# Design review: a minibinder against a monooxygenase component

The target is a monooxygenase component from Pseudomonadota, and the binder is a 70-residue miniprotein.

Target sequence: MSSVPSPSFDAPYFRHALGRFATGVTVVSMAMPDGTPIGVTVSSFNSVSLDPPLVLWSLAQKSSSLELFRACERYVVNVLSAGQIALARRFATGITTERFKGLPMTHAPDGTPMLTGCAAWFECGNRAQYAEGDHLIMVGRVLHCGHTDAAPLVFHAGGFDLTPAAQRQD

Starting design: NWIDSLSPEEKEEAVAYYYPLMLEKVKEQGSEIELSKEDFRDFFESLDGFDPDNPASLENLYIYIAIMLQ

Predicted starting complex, target first:
């Protein structure tokens, strides 16, 4: 009888293990009550259900945007394209209310602010939130969505990648 | 990978070198990120792909940390 080794683990080990799972990169955008658009970059987006159409993502409880996203009626998940690394950085850093200044943007069918040029987008009703550890899990009910032919931005092992790095032969 | 090739002493030296540079980057960007040395060490030592000869490596680490702290 045998089993795989399982060392005791600490935070760096756990982060490393999580990093072996490649993800897309999203910016989740909403309008503040005064109409100001905001957004945050996350790598936690995933599908939940086809019927009803549900997606999820999570936001750190320490995020300066937490209460805004907890309380908002709607948001858009913008799936970034491979050419949008600068937007991924912009919406992860800097001052929250300045991230949209000077950017081309548009609105989803129910009026929620969104980015242009993305690989896909999902306009969501803010359906449910679940506090779990140091994050709030956000479940969105997809009201409208769209996609393009743009190659998606891939986040893997702490870096951005267009394709799996492990394959380098003809 | 370079980080895995370092001795424990060399890892400590690398953290001591790069952490202040990371804090400068956070400050220059006006970022809302709060980053302790211990958290930075954990992120730095968890990496597969840091290349000390590539100037973009510190920038990519900054973006990674910023995303992961959201």
């Amino acid at each position: 009888m045998s089993s795989v080794p399982s060392p005791s683990f600490d935070a760096p080990y756990f982060r490393h293990a999580l990093g072996r799972f490649a993800t897309g990169v999203t910016v989740v955008s909403m309008a503040m009550p005064d109409g100001t658009p905001i957004g945050v970059t996350v790598s936690s987006f995933n599908s939940v259900s086809l019927d009803p159409p549900l997606v999820l993502w999570s936001l750190a409880q320490k995020s300066s945007s937490l209460e805004l996203f907890r309380a908002c009626e709607r948001y858009v998940v913008n799936v970034l394209s491979a050419g949008q690394i600068a937007l991924a950085r912009r919406f992860a850093t800097g001052i929250t209310t300045e991230r949209f200044k000077g950017l081309p943007m548009t609105h989803a069918p129910d009026g929620t602010p969104m980015l242009t040029g993305c690989a896909a987008w999902f306009e969501c009703g803010n359906r449910a939130q679940y506090a779990e550890g140091d994050h709030l899990i956000m479940v969105g009910r997809v009201l409208h969505c769209g996609h393009t032919d743009a190659a998606p931005l891939v986040f893997h092992a702490g870096g951005f990648d267009l394709t799996p790095a492990a394959q380098r032969q003809d | 990978n370079w980080i895995d090739s370092l001795s424990p002493e060399e890892k400590e030296e690398a953290v001591a070198y790069y952490y202040p540079l990371m804090l400068e980057k956070v400050k220059e960007q006006g970022s809302e990120i709060e980053l302790s040395k211990e958290d930075f060490r954990d992120f730095f030592e968890s990496l597969d792909g840091f290349d000390p000869d590539n100037p973009a490596s510190l920038e990519n680490l900054y973006i990674y940390i910023a995303i992961m702290l959201q």

All structures and effects on binding described here come from a computer model's assessment of the interface, with nothing measured experimentally.

The starting design sits on the target mainly through its second and third helices. On helix 2, Asp42, Phe43 and Ser46 lie against the target helix bearing Pro12, Arg15 and His16, and Asp48 in the following loop pairs with target Arg20. Helix 3 meets target Arg89, Ala92 and Thr93, while its Tyr64 and Ile67 both rest on target Phe155. The binder's last residue, Gln70, hydrogen-bonds to the target backbone.

Each mutant is compared with the baseline, the best design up to that point.

## The loop after helix 2 and the surface around target Phe155

D48A is predicted to leave binding about the same. Alanine gives up the binder loop's salt bridge to target Arg20 and only grazes target Ala157. The ion pair may be worth little on balance, as is common where water competes for the charges.

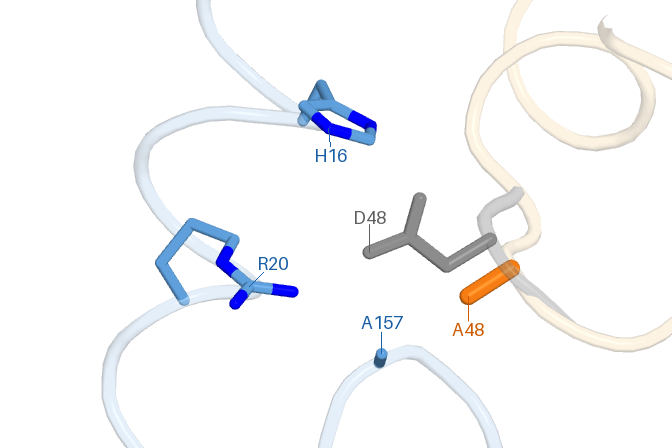
D48A beside target His16, Arg20 and Ala157, with the old side chain in gray, the new one in orange and target residues in blue. Only one of the repeated predictions is pictured each time, with dashes for its possible hydrogen bonds; a bond that most other predictions lack is treated as absent in the text.

A larger nonpolar residue at the same position, D48L, also has little effect on predicted binding. Leucine trades the salt bridge for packing against target Ala157. Neither contact appears decisive, and the baseline keeps Asp48.

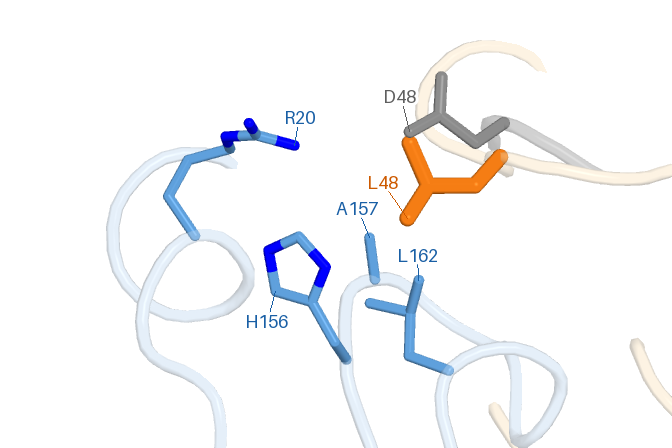
D48L near target Arg20, His156, Ala157 and Leu162, with the old binder superimposed on the new pose.

On helix 3, Y64F is predicted to make no appreciable difference. The ring still lies against target Phe155 and Gly158, and elsewhere binder Ser31 gains a hydrogen bond to the backbone of target Gly94. The tyrosine hydroxyl seems dispensable in this baseline.

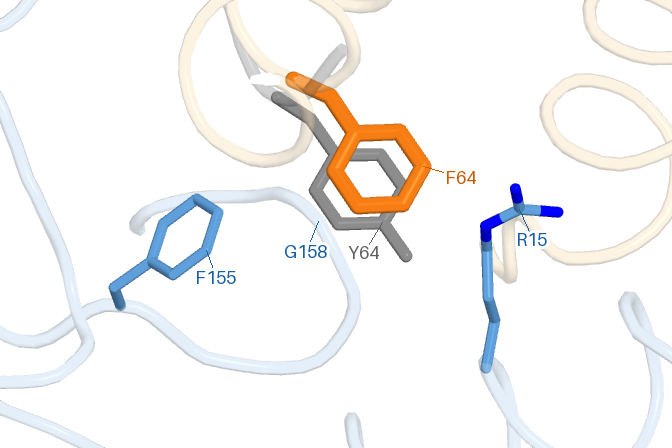
Y64F with target Arg15, Phe155 and Gly158.

Back in the loop, L47A leaves predicted binding essentially unchanged. Leucine only brushes target Ala157 and Gly158, so there is probably little to lose when alanine makes no lasting contact. Binder Glu45 and Ser46 pick up packing against target Pro12 and Arg15, respectively, without a net benefit.

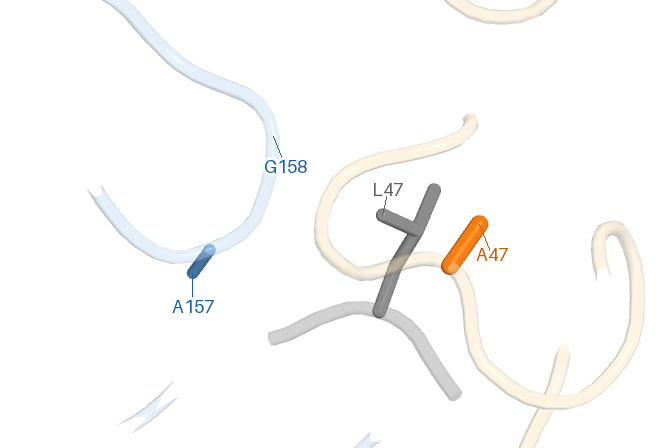
L47A next to target Ala157 and Gly158.

The Y64L mutant is predicted to bind about as well as the baseline. Leucine covers target Phe155 and Gly158, as tyrosine and phenylalanine do. A sizeable hydrophobic side chain apparently suffices here, aromatic or otherwise.

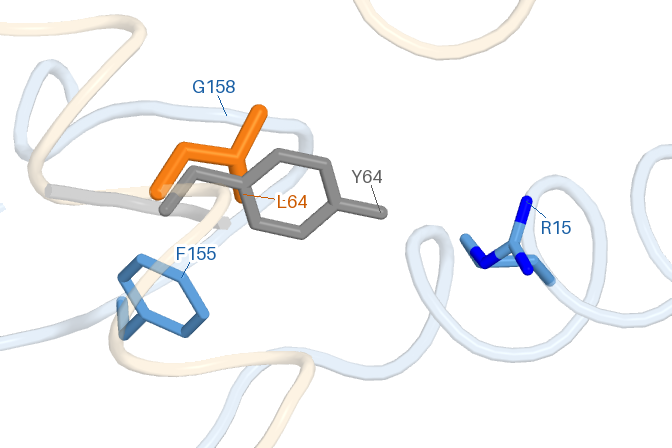
Y64L alongside target Arg15, Phe155 and Gly158.

## Helix 3 opposite target Arg89

E59K reverses a charge on helix 3 and is predicted to be neutral for binding. Glutamate forms a salt bridge with target Arg89, whereas lysine keeps the packing but puts two positive charges close together. Meanwhile, binder Asp42, Glu45 and Ser46 gain contacts with target Ala11, Pro12 and Arg15. These may offset a penalty, or the salt bridge may contribute little. The starting design remains the baseline.

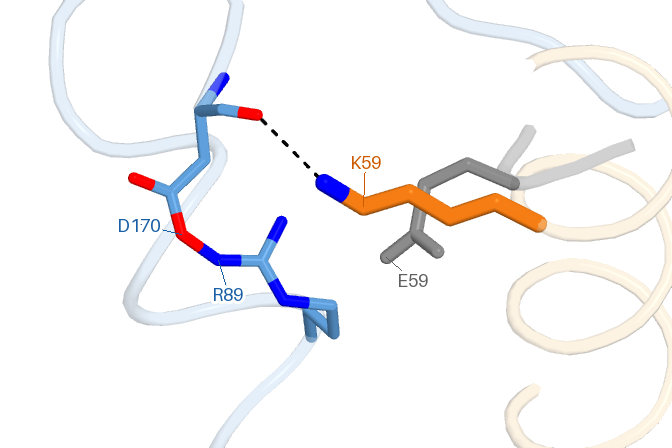
E59K with target Arg89 and Asp170.

## Helix 2 against target Pro12

E45L is predicted to improve binding and is carried forward. In the baseline, this helix 2 glutamate has no consistent partner, while leucine settles against target Pro12. The nonpolar proline ring plausibly suits an aliphatic neighbor better than a carboxylate. The benefit may be spread more widely, since binder Asp39 gains a salt bridge to target Lys62, and binder Glu32 and Asp42 gain packing against target Ile95 and Ala11.

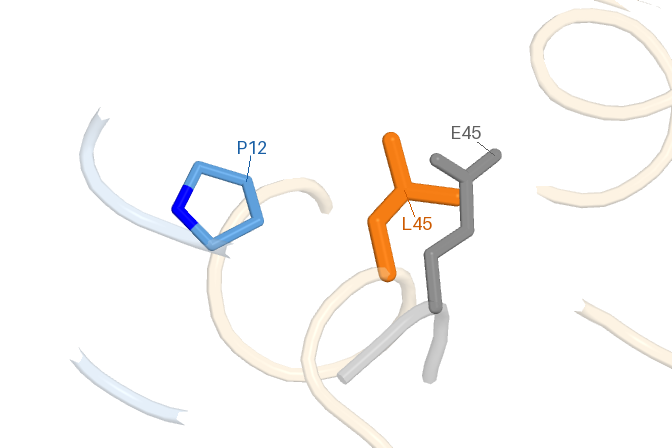
E45L opposite target Pro12.

One turn away, D42F is predicted to impair binding and is set aside. Aspartate in this baseline touches both Ala11 and Pro12 of the target. Phenylalanine keeps only the proline contact, and the salt bridge from binder Asp39 to target Lys62 disappears. The rigid ring may be too bulky to let the helix sit as before.

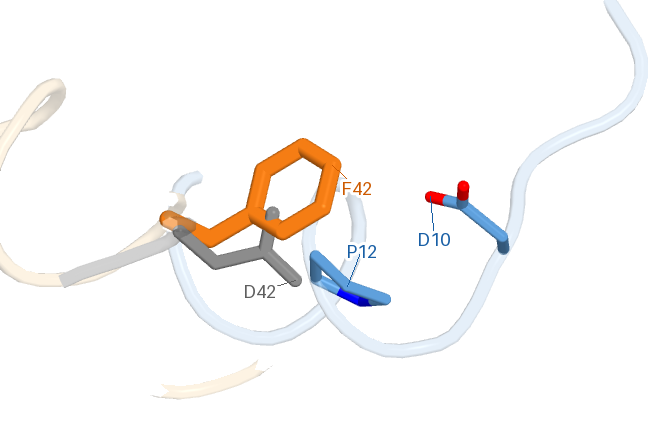
D42F near target Asp10 and Pro12, with the old binder superimposed on the new pose.

## Helix 3 across target Thr41, Arg89 and Phe155

The I67Q substitution is predicted to impair binding severely. Isoleucine nestles against target Thr41, Phe155 and Phe160, a largely nonpolar patch. The mutant cannot be placed reliably on the target, so its contacts are unknown, but a polar amide is a likely mismatch for that surface.

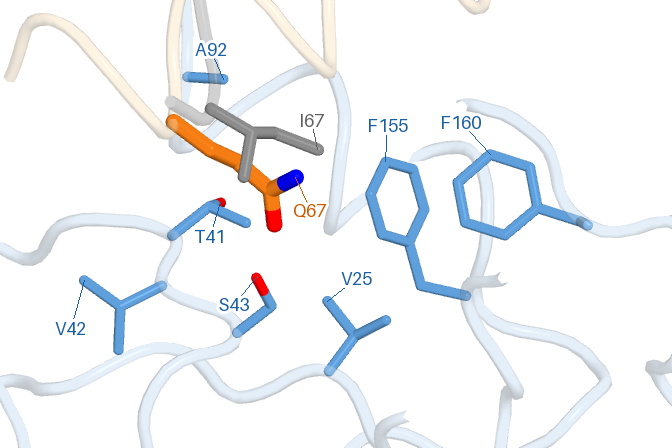
I67Q among target residues including Thr41, Ala92, Phe155 and Phe160.

At the next position, M68L is predicted to impair binding. Methionine and leucine both make only glancing contact with target Arg15, Ser43, His135 and Phe155, so the contacts do not explain the loss. The binder keeps Met68.

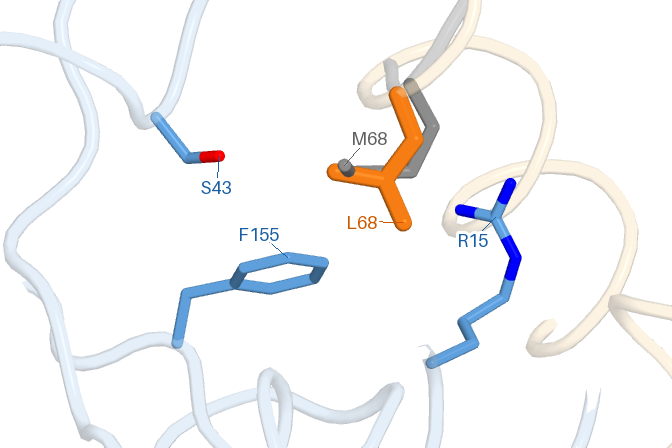
M68L with target Arg15, Ser43 and Phe155.

I63Y is predicted to improve binding, and it joins E45L in the baseline. Isoleucine lies against target Arg89 and Phe160, while tyrosine keeps Arg89 and reaches Thr93 instead of Phe160. A flat ring with a polar tip may better suit these partly polar neighbors. Binder Ser31 also gains a hydrogen bond to the backbone of target Gly94, although the same bond brings no evident benefit with Y64F.

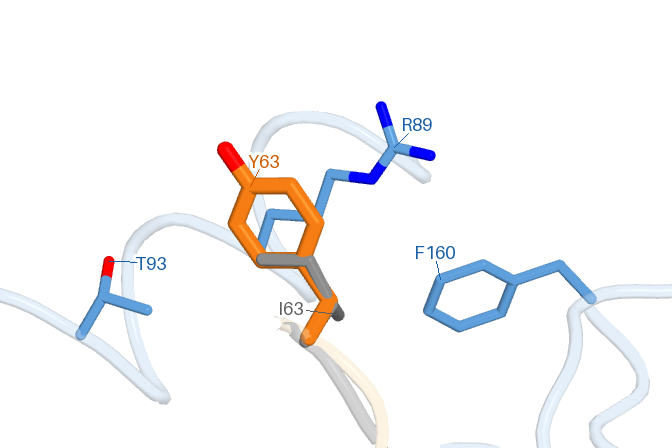
I63Y with target Arg89, Thr93 and Phe160.

Made in the baseline containing Tyr63, I67Q is again predicted to impair binding severely. This time glutamine can be placed, touching target Thr41 and Phe155 but missing Phe160. Binder Ser31 and Glu32 also lose their hydrogen bonds to the backbone of target Gly94. Both results suggest that this site needs nonpolar character, probably because an amide must shed water to enter and gets little in return.

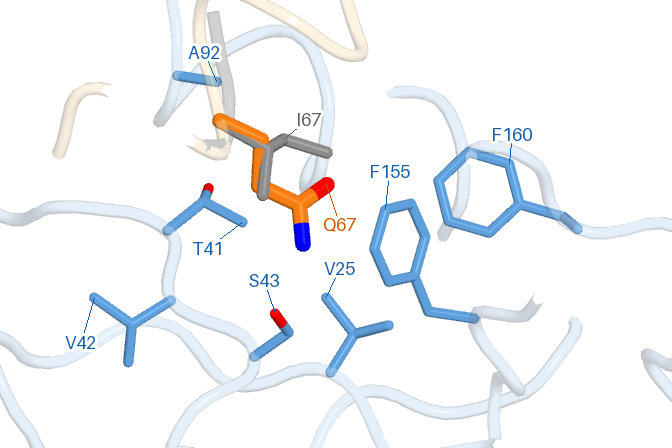
I67Q in the binder containing Tyr63, with target residues including Thr41, Phe155 and Phe160.

## Helix 2 at target Arg15, and the preceding loop

With F43R on helix 2, predicted binding holds about level. Arginine lies against target Arg15 as phenylalanine does, despite the like charge. Binder Asp42 loses its contact with target Pro12, and binder Gln70 loses its hydrogen bond to target Ala92. Arginine's long aliphatic stem may stand in for the ring, though it is unclear why the other changes cost so little. Phe43 stays in the baseline.

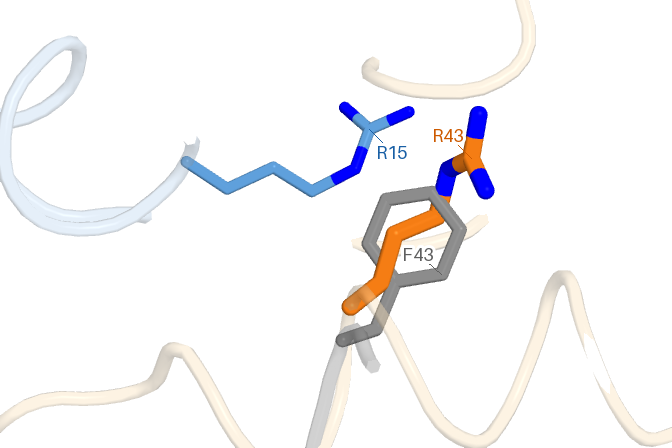
F43R beside target Arg15.

Together, G30K and D42I are predicted to improve binding, and both are carried forward. Loop position 30 only skims target Gly94 and Ile95, whether it is glycine or lysine. At position 42, isoleucine keeps the contacts with target Ala11 and Pro12 and adds Arg15. Elsewhere, binder Tyr64 gains a hydrogen bond to target Arg15, binder Glu32 gains packing against target Ser64 and Thr96, and binder Ser31 loses its bond to target Gly94. A compact, branched side chain may fit position 42 where phenylalanine does not, but neither substitution is tested alone, so the credit belongs to the pair.

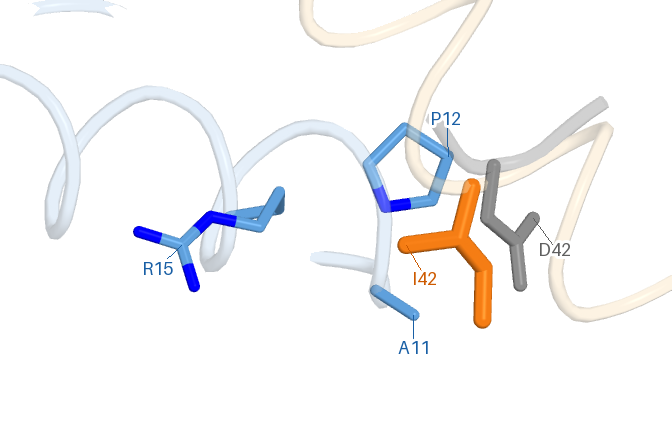
D42I with target Ala11, Pro12 and Arg15.

## The binder's C-terminus

The combination of M68L and Q70K is predicted to impair binding severely. Leucine retains methionine's contact with target Phe155. The terminal lysine keeps glutamine's packing against target Val40 and Ala92 and its hydrogen bonds to Ala60 and Ala92, and its backbone adds a bond to target His135. However, it loses target Thr41 and brings a positive charge close to target Arg99. Repulsion may compound the cost seen earlier for M68L, but the shares cannot be separated without Q70K alone. Neither substitution is kept.

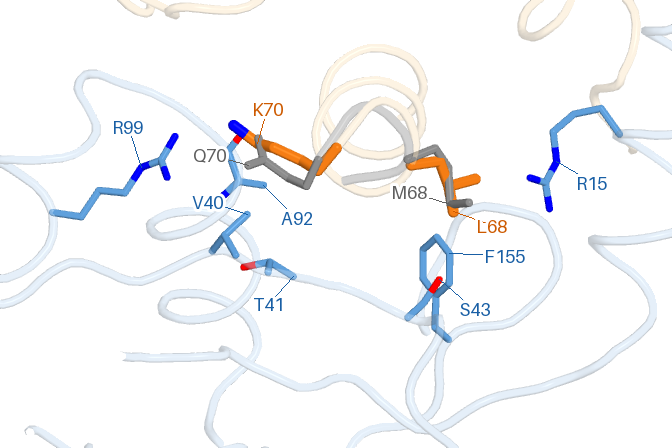
Q70K and M68L with target residues including Val40, Thr41, Ala92, Arg99 and Phe155.

## Helix 2 at target Ala11

I42Q is predicted to impair binding, so isoleucine stays. Where isoleucine spans target Ala11, Pro12 and Arg15, glutamine touches only Ala11. Binder Tyr64 also loses its hydrogen bond to target Arg15, and binder Gln70 its packing against target Ala92. Taken with the aspartate and phenylalanine variants, this suggests that both shape and nonpolar character matter at position 42.

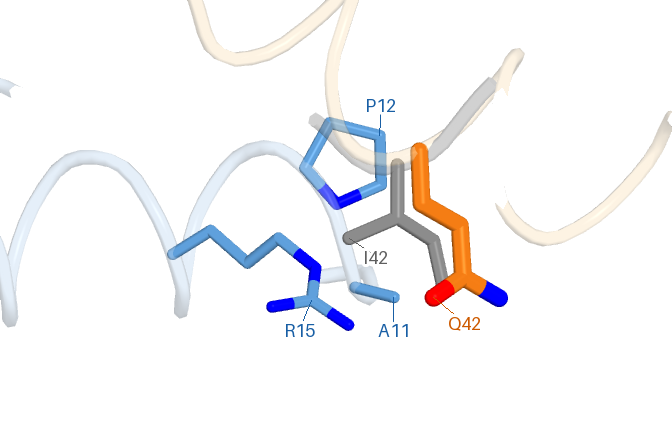
I42Q with target Ala11, Pro12 and Arg15.

## The interface as a whole

The best design carries G30K, D42I, E45L and I63Y, which together are predicted to improve binding greatly over the start. Its interface is modelled with confidence.

Final design: NWIDSLSPEEKEEAVAYYYPLMLEKVKEQKSEIELSKEDFRIFFLSLDGFDPDNPASLENLYYYIAIMLQ

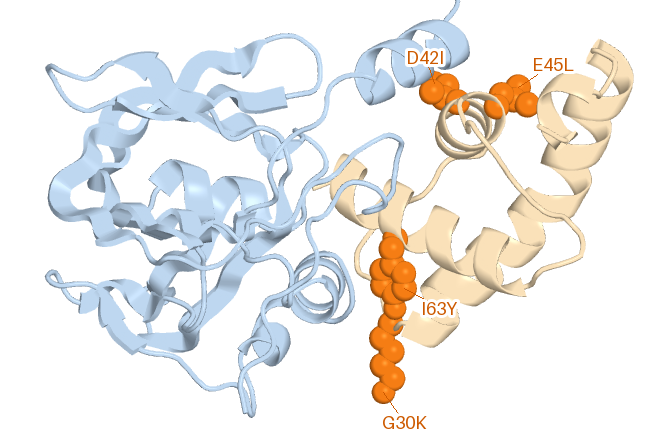
The final complex, with the target in pale blue, the binder in pale orange and side chains that differ from the start as orange spheres.

The predictions favor a binder that anchors helix 3 with a nonpolar residue, Ile67, against target Thr41 and Phe155. On the same helix, they prefer tyrosine to isoleucine at position 63, beside target Arg89, and methionine to leucine at 68. On helix 2, they favor medium-sized aliphatic side chains, Ile42 and Leu45, around target Pro12. Lys30 accompanies these residues, but its own value is unknown.

The substitutions to avoid, by the same predictions, are glutamine at 67, phenylalanine or glutamine at 42, and leucine at 68, especially together with a terminal lysine near target Arg99. Neutral Gln70 is the safer choice there. Binder positions 43, 47, 48, 59 and 64 tolerate the substitutions tried, and the salt bridges to target Arg20 and Arg89 each appear to matter less to predicted binding than well-fitted packing does.